# A minibinder for a ChsH2 C-terminal OB-fold domain-containing protein

The target, from Alphaproteobacteria: MPTSPAPPIDSEIIVEIGGKIALAASREIASGRIVFPPKIAADARYEHVVLPSEGRLWSWTVQRFRPKSPPYAGSDTFEPYAVGYVELDGALILETRLTDVAFDALHLGMPMRLVPLSFELAGGERRTTFAFAPMEGSAT

The starting 76-residue binder: REVLDSNGLRIFRNPDGSYAVRADYLYRDYGGARDRIRYRVTAIELVDNVLRLAIVEEPDDDPDEEPYYLILELPR

Backbone model:
Amino acid sequence: MPTSPAPPIDSEIIVEIGGKIALAASREIASGRIVFPPKIAADARYEHVVLPSEGRLWSWTVQRFRPKSPPYAGSDTFEPYAVGYVELDGALILETRLTDVAFDALHLGMPMRLVPLSFELAGGERRTTFAFAPMEGSAT
Amino acid sequence: REVLDSNGLRIFRNPDGSYAVRADYLYRDYGGARDRIRYRVTAIELVDNVLRLAIVEEPDDDPDEEPYYLILELPR
Repeated sequence: MPTSPAPPIDSEIIVEIGGKIALAASREIASGRIVFPPKIAADARYEHVVLPSEGRLWSWTVQRFRPKSPPYAGSDTFEPYAVGYVELDGALILETRLTDVAFDALHLGMPMRLVPLSFELAGGERRTTFAFAPMEGSAT
Repeated sequence: REVLDSNGLRIFRNPDGSYAVRADYLYRDYGGARDRIRYRVTAIELVDNVLRLAIVEEPDDDPDEEPYYLILELPR
């Protein structure tokens, strides 16, 4: 029997709203500046907020080398992956993995949406992290 | 003016439209911000709007280790 989606790797960062994941962040009350990841300890200068789940690709790169350190150093075969910087209007530019898109299909300004991404930790335990994928309207 | 500050990479946009980049270390994770792999930035090159970063993973116990490269095109 397949299990429910794996628990989030960090439940203070990845939250569930209406059956979908969203990303938590902190807003400095005095300035409105958004900080990611969210502040963990209580701090009256900051309030808890939820980031927009759609944005535009500001820049990206491809990691083509295997990390030497955990948590990646397991038995998995390394495959290159894209890392993007997604501009979330009214919030910030967020570094994120990109998924569901070929590298040669990426372009600046591309509309992107937040999606869950499952992966296996070195000890075999599965976790859910976040990624951004092309907005479905971009596939014709 | 600062346009990006994420995981050690800081990028500023000058009034003339050019970029300035500052990165001593870059951090990558495989699923969470708390267990991050640290890379030392050994060189930064920005030509036109193409940013190249040379990095080595820490702990760095081989001083002759060849760096890895990340290449980013920045918006005009």

The site spans the target's strands, including W58, Y85 and E95, and nearby loops bearing F65, P67 and Y72. Binder strand 7 runs alongside target S59 and T61, joined by backbone hydrogen bonds. All structures and binding effects here are a model's predictions, with no experiment behind them.

Each variant is built on and compared with the template, the best design so far. Mutations are always in the binder.

## The faces around target W58 and F65

What happens with Y19A in strand 3 and Y39F in strand 5?

Binding is predicted to be severely impaired, and the model cannot place the binder reliably. In the template, binder Y19 rests against target W58, while binder Y39 lies on F65 and hydrogen-bonds to Q63. One mutation removes a ring and the other a hydroxyl, and either loss could matter.

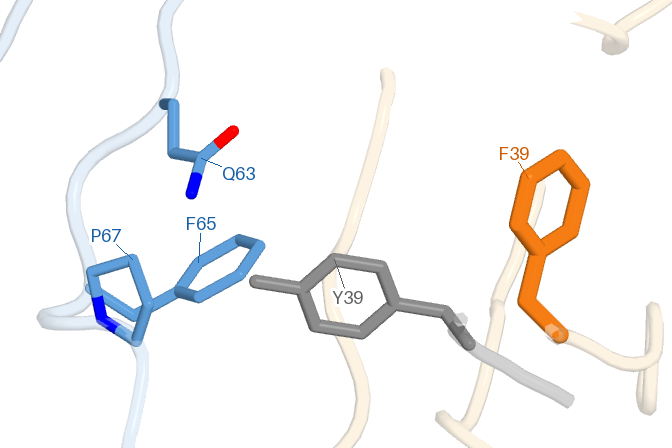
Y39F laid onto the template's pose near target Q63, F65 and P67, with the old side chain gray, the new one orange and target residues blue. In every panel, a dashed line is a polar contact in that particular model; the discussion ignores those that don't recur across predictions.

How does the binder fare with S6A in strand 1 and E57Q in strand 6?

The modelled interface improves, and this variant becomes the template. Binder residue 6 grazes target E95 before and after, and now also Y85. Binder Q57 stays against P67 and K68 and keeps its hydrogen bond to the K68 backbone, but gives up those to S69. Alanine may suit the aromatic neighbor better than serine, though the contacts offer no clear explanation.

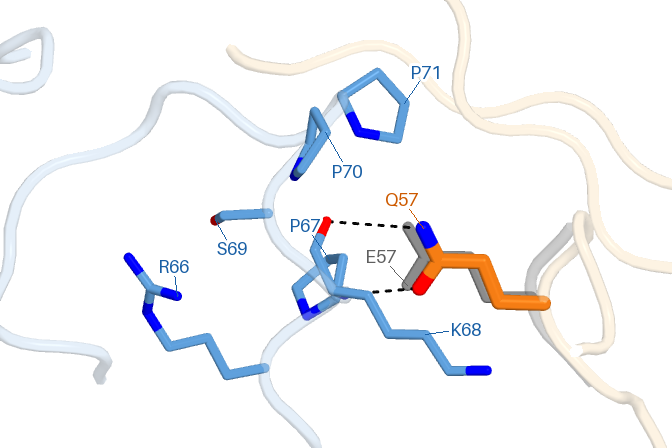
E57Q beside target residues R66 to P71.

What follows from L72F in strand 7 and L74A just beyond it?

The modelled interface deteriorates sharply. Binder F72 keeps the leucine's contacts with target T61 and Y85 and adds S59, but A74 no longer reaches W58. Uncovering the tryptophan is a plausible cost, as is fitting a rigid ring where leucine sat.

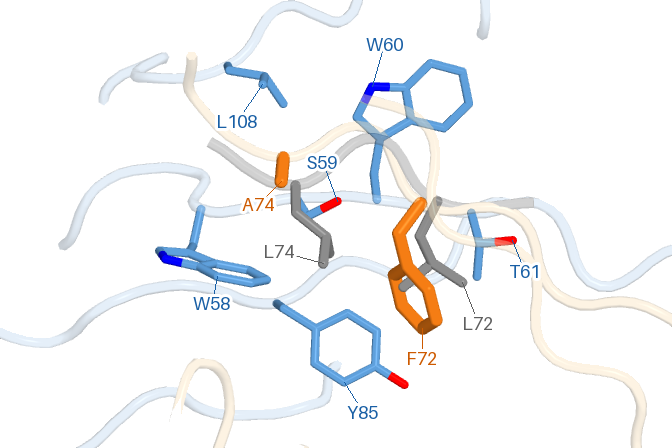
L72F and L74A among target W58, S59, T61 and Y85.

## Binder strand 4 and the loop that follows

What do D29P, at the end of strand 4, and Y30Q, in the next loop, do?

They are predicted to improve binding, and both are carried forward. Binder D29 had no stable partner, and P29 only brushes target E95. Binder Y30 lay against Y72, A73, F119 and L121; Q30 keeps Y72 and hydrogen-bonds to the backbone of P71 and A73. The amide may suit this exposed backbone, or proline may stiffen the approach to the loop.

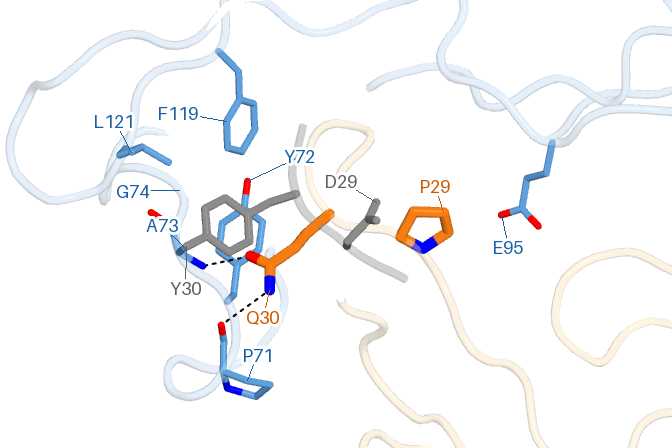
Y30Q and D29P with target P71, Y72, A73, E95 and F119.

How does the template respond to L4R in strand 1 and R34Y in the loop?

Predicted binding suffers badly, and the pose shifts. Binder L4 nestled among target W58, Y85 and I93, whereas arginine only skims I93. Binder Y34 touches I13, F36 and P37 but cannot replace the arginine's salt bridges to D10 and E12. Both changes look mismatched, bringing charge to a hydrophobic patch and removing it from an acidic one.

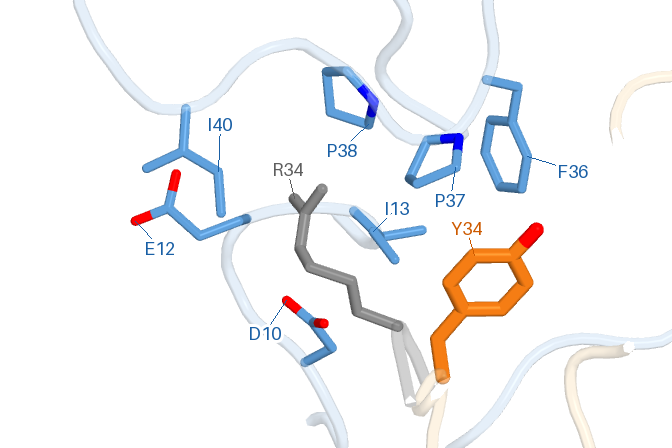
R34Y near target D10, E12, I13, F36 and P37.

## The binder's outer strands

What comes of I11K in strand 2 with Y68W in strand 7?

The modelled interface deteriorates drastically, leaving no dependable pose. Binder I11 had leaned on target W58, and binder Y68 on F65. Lysine may bring an unpaired charge into a nonpolar area, and tryptophan may be too bulky beside F65.

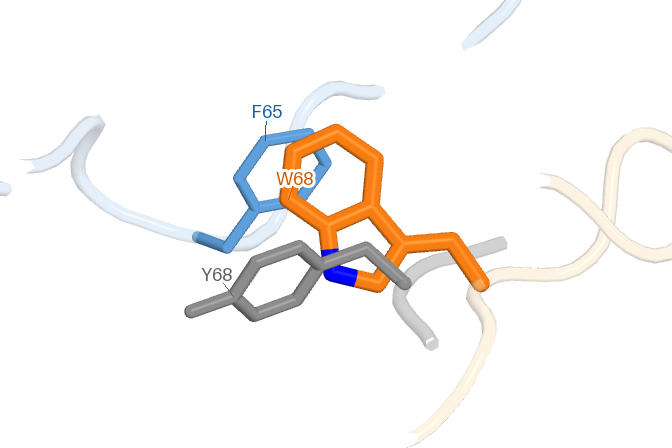
Y68W laid onto the template's pose beside target F65.

What about L4I in strand 1 and I55Y in strand 6?

This pair is predicted to impair binding heavily. Binder I4 touches target W58, Y85 and I93 just as leucine did, while Y55 leaves the isoleucine's spot on F65 and only grazes Q63. Binder R28 also loses its hydrogen bond to Q63. A poorly fitting tyrosine could be responsible, although isoleucine's different branching may also matter at position 4.

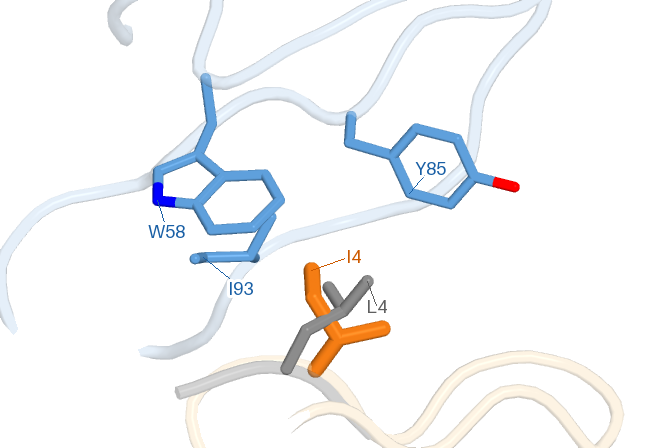
L4I with target W58, Y85 and I93.

Where do the loop mutations E65A and L74I lead?

Predicted binding falls steeply, and the binder's placement becomes uncertain. Binder E65 had formed a salt bridge with target K68, which alanine cannot do. Binder L74 had touched W58, and isoleucine, branching closer to the backbone, may fit there less well. The two effects cannot be separated.

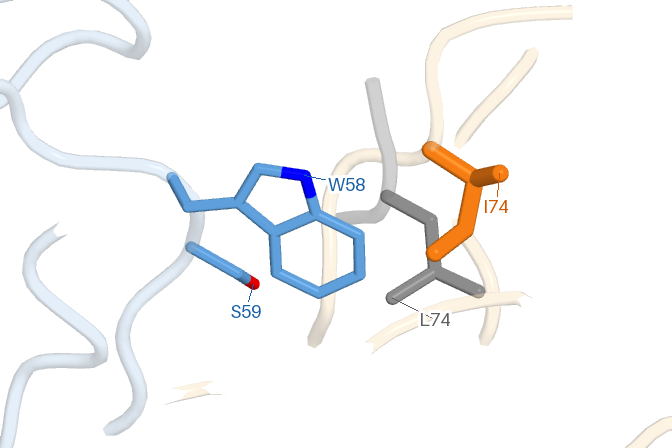
L74I laid onto the template's pose near target W58 and S59.

What is the effect of L4A in strand 1 and I71V in strand 7?

The modelled interface deteriorates. Binder A4 still meets target W58 but falls short of Y85 and I93. Binder V71 preserves the backbone hydrogen bond to T61, so a gap left by the smaller residue 4 seems the likelier cause.

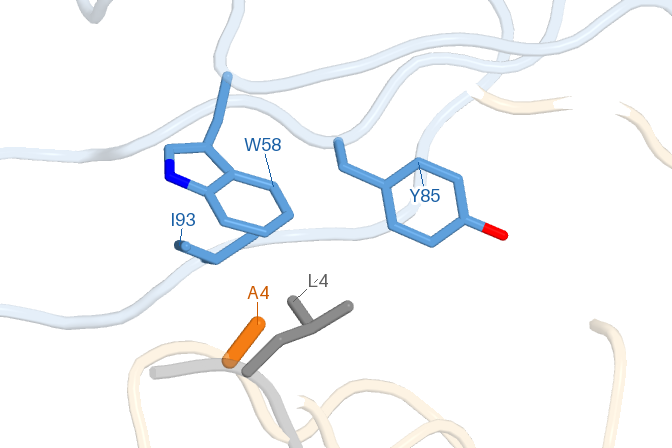
L4A with target W58, Y85 and I93.

And P29S in strand 4 together with I71T in strand 7?

Predicted binding is essentially unchanged, and the template stays. Binder S29 loses only the proline's faint touch on target E95, and T71 keeps the backbone hydrogen bond to T61. That bond needs no particular side chain, which may explain the tolerance. Proline at 29 also appears dispensable.

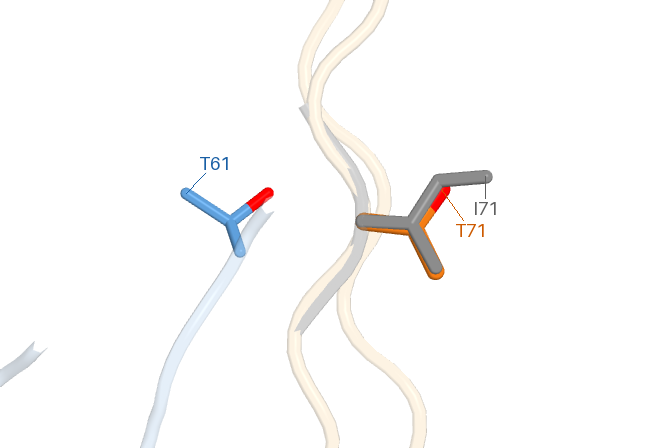
I71T beside target T61.

## The target's F65 loop and W58 patch

What results from I37K and Y39I, both in strand 5?

Binding is predicted to be greatly impaired, with no trustworthy pose. Binder I37 had sat against target P67 and Y72, and binder Y39 against F65. A charged lysine and the loss of an aromatic ring probably make a poorer match for this row of rings.

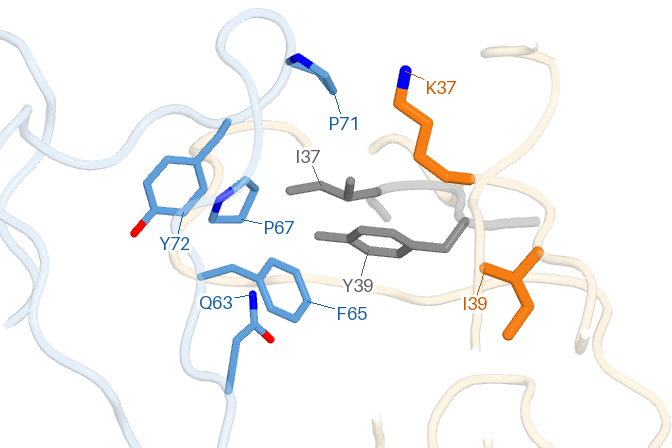
I37K and Y39I laid onto the template's pose near target F65, P67 and Y72.

How do Y68G in strand 7 and P75G near the C-terminus turn out?

The modelled interface deteriorates markedly. Binder G68 retains only a trace of the tyrosine's contact with target F65. Binder P75 covered W58 and L108, but glycine just skims L108. New backbone hydrogen bonds to target K68 apparently cannot offset the lost packing and the flexibility that glycines bring.

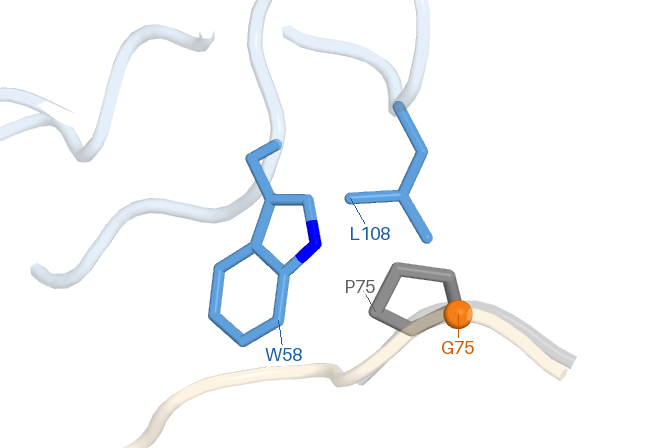
P75G near target W58 and L108.

What happens when I37V in strand 5 joins E73L in strand 7?

They are predicted to impair binding. Binder V37 keeps target P67 but trades Y72 for P71. Binder L73, like the glutamate, touches L108 and bonds to S59 through its backbone. With so little changed, the contacts leave the decline largely unexplained.

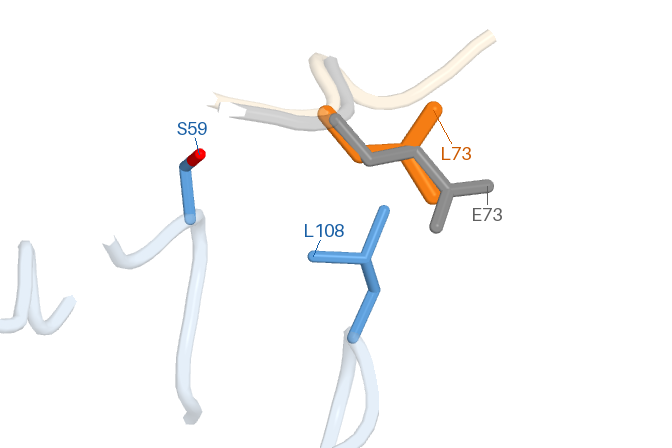
E73L beside target S59 and L108.

What do L9N and I11E do in strand 2?

Predicted binding drops dramatically, and the model finds no convincing arrangement. In the template, binder L9 lies on target Y85 and binder I11 on W58. An amide and a carboxylate would be costly to shield from water against these rings, which likely contributes.

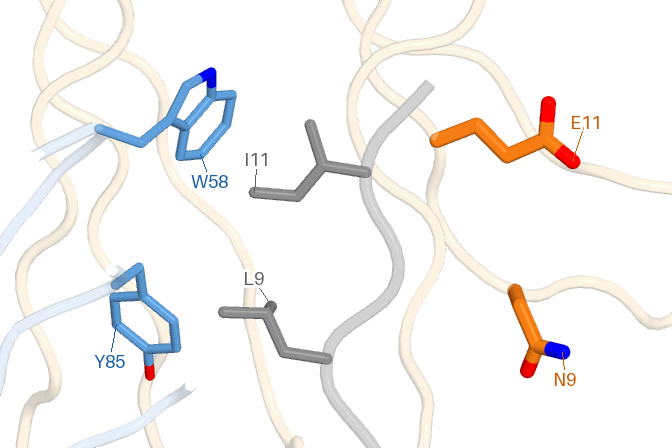
L9N and I11E laid onto the template's pose by target W58 and Y85.

## Around binder residues 28 to 33

How does G31I in the loop fare alongside Q57E in strand 6?

The modelled interface holds about level, so neither mutation is kept. Binder I31 retains the glycine's backbone hydrogen bond to target T129 and adds contact with I9 and F119. Binder E57 restores the hydrogen bonds to S69. Elsewhere, binder I37 leaves target Y72 and binder I55 leaves F65, so gains and losses may cancel.

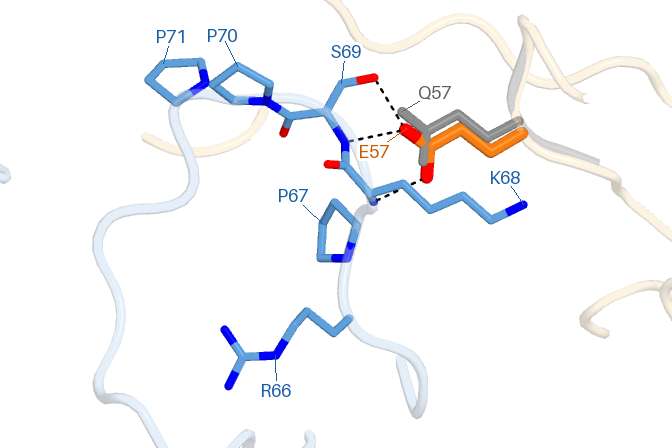
Q57E beside target residues R66 to P71.

What follows from R28N in strand 4 and Q30Y in the loop?

Binding is predicted to be impaired. Binder R28 formed a salt bridge with target E95 and a hydrogen bond with Q63, while the shorter, neutral asparagine only brushes Q63 and Y81. Binder Y30 touches Y72 and R97 but lacks the glutamine's bonds to the P71 and A73 backbone. Either loss of polar contacts could account for the result.

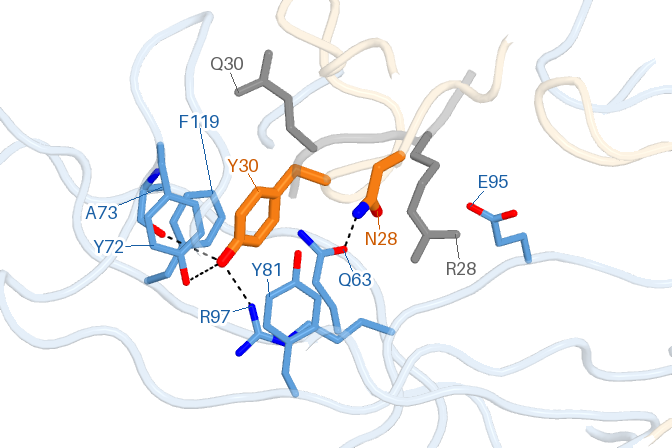
Q30Y and R28N with target Q63, Y72, A73, E95 and R97.

What about Y19F in strand 3 with A33E in the loop?

The modelled interface deteriorates. Binder F19 sits more firmly on target W58 than the template's tyrosine does, and E33 exchanges the alanine's contact with I9 for I13, F36 and F130. Those neighbors are all nonpolar, so the added contact may come at the price of burying a charge.

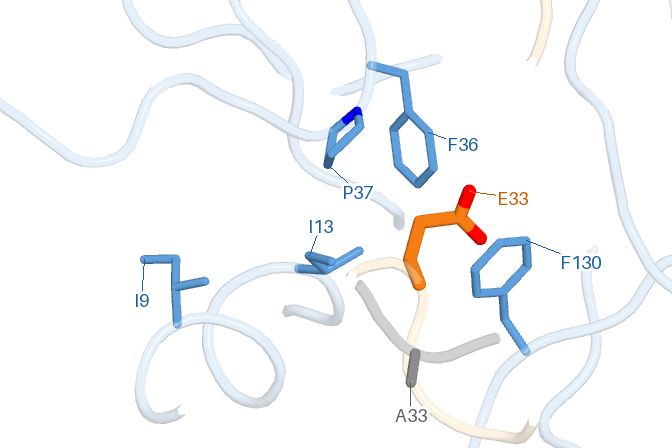
A33E among target I9, I13, F36 and F130.

What is the outcome of E2R in strand 1 and G31M in the loop?

The pair is predicted to improve binding and becomes the template. Binder residue 2 has no lasting target contact in either form. Binder M31 keeps the backbone hydrogen bond to target T129 and now lies against Y72 and F119. A flexible, nonpolar side chain between these rings is a plausible source of the gain, though an indirect effect of E2R cannot be excluded.

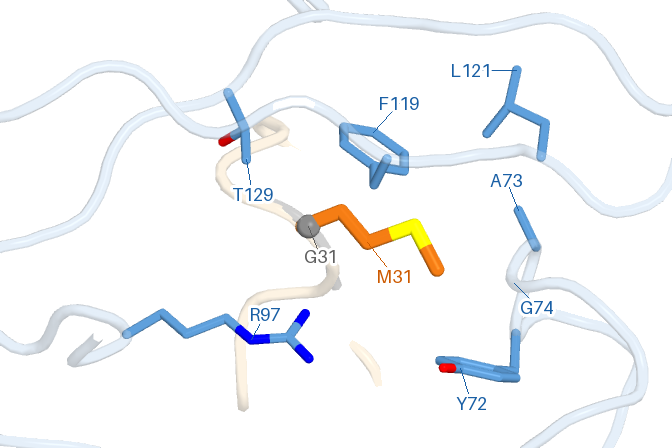
G31M with target Y72, F119 and T129.

## What this target wants

The best design carries E2R, S6A, D29P, Y30Q, G31M and E57Q. Its interface is modelled with confidence, and it is predicted to bind far better than the starting design.

Its sequence: RRVLDANGLRIFRNPDGSYAVRADYLYRPQMGARDRIRYRVTAIELVDNVLRLAIVQEPDDDPDEEPYYLILELPR

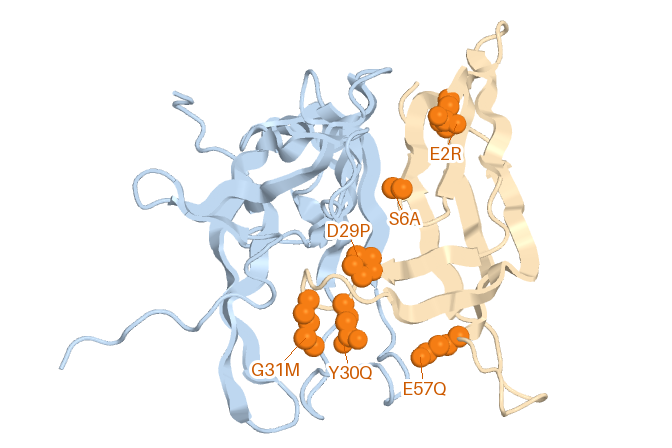
The whole final complex, with the target pale blue, the binder pale orange and side chains that differ from the start as orange spheres.

Because mutations came in pairs, preferences at single positions remain inferences. The predictions favor nonpolar cover for target W58 and Y85, supplied by binder V3, L4, A6, L9, I11, L72, L74 and P75. Around target F65 and P67, they favor keeping binder I37, Y39, I55, Y68 and L70. Shape seems to count too, since even leucine-to-isoleucine swaps appear in variants that fare badly.

Binder strand 7 pairs with target T61 and S59 through the backbone at positions 71 and 73, and position 71 tolerates threonine. Near target Y72, the predictions favor glutamine at binder position 30 and methionine at 31, which also reaches F119. They favor charges with partners: binder R28 with target E95, binder R34 with target D10, and binder E65 with target K68.

They weigh against placing charged or polar groups on the hydrophobic patches, shrinking the side chains that cover the target's rings, and forcing larger rings into positions 55, 68 or 72.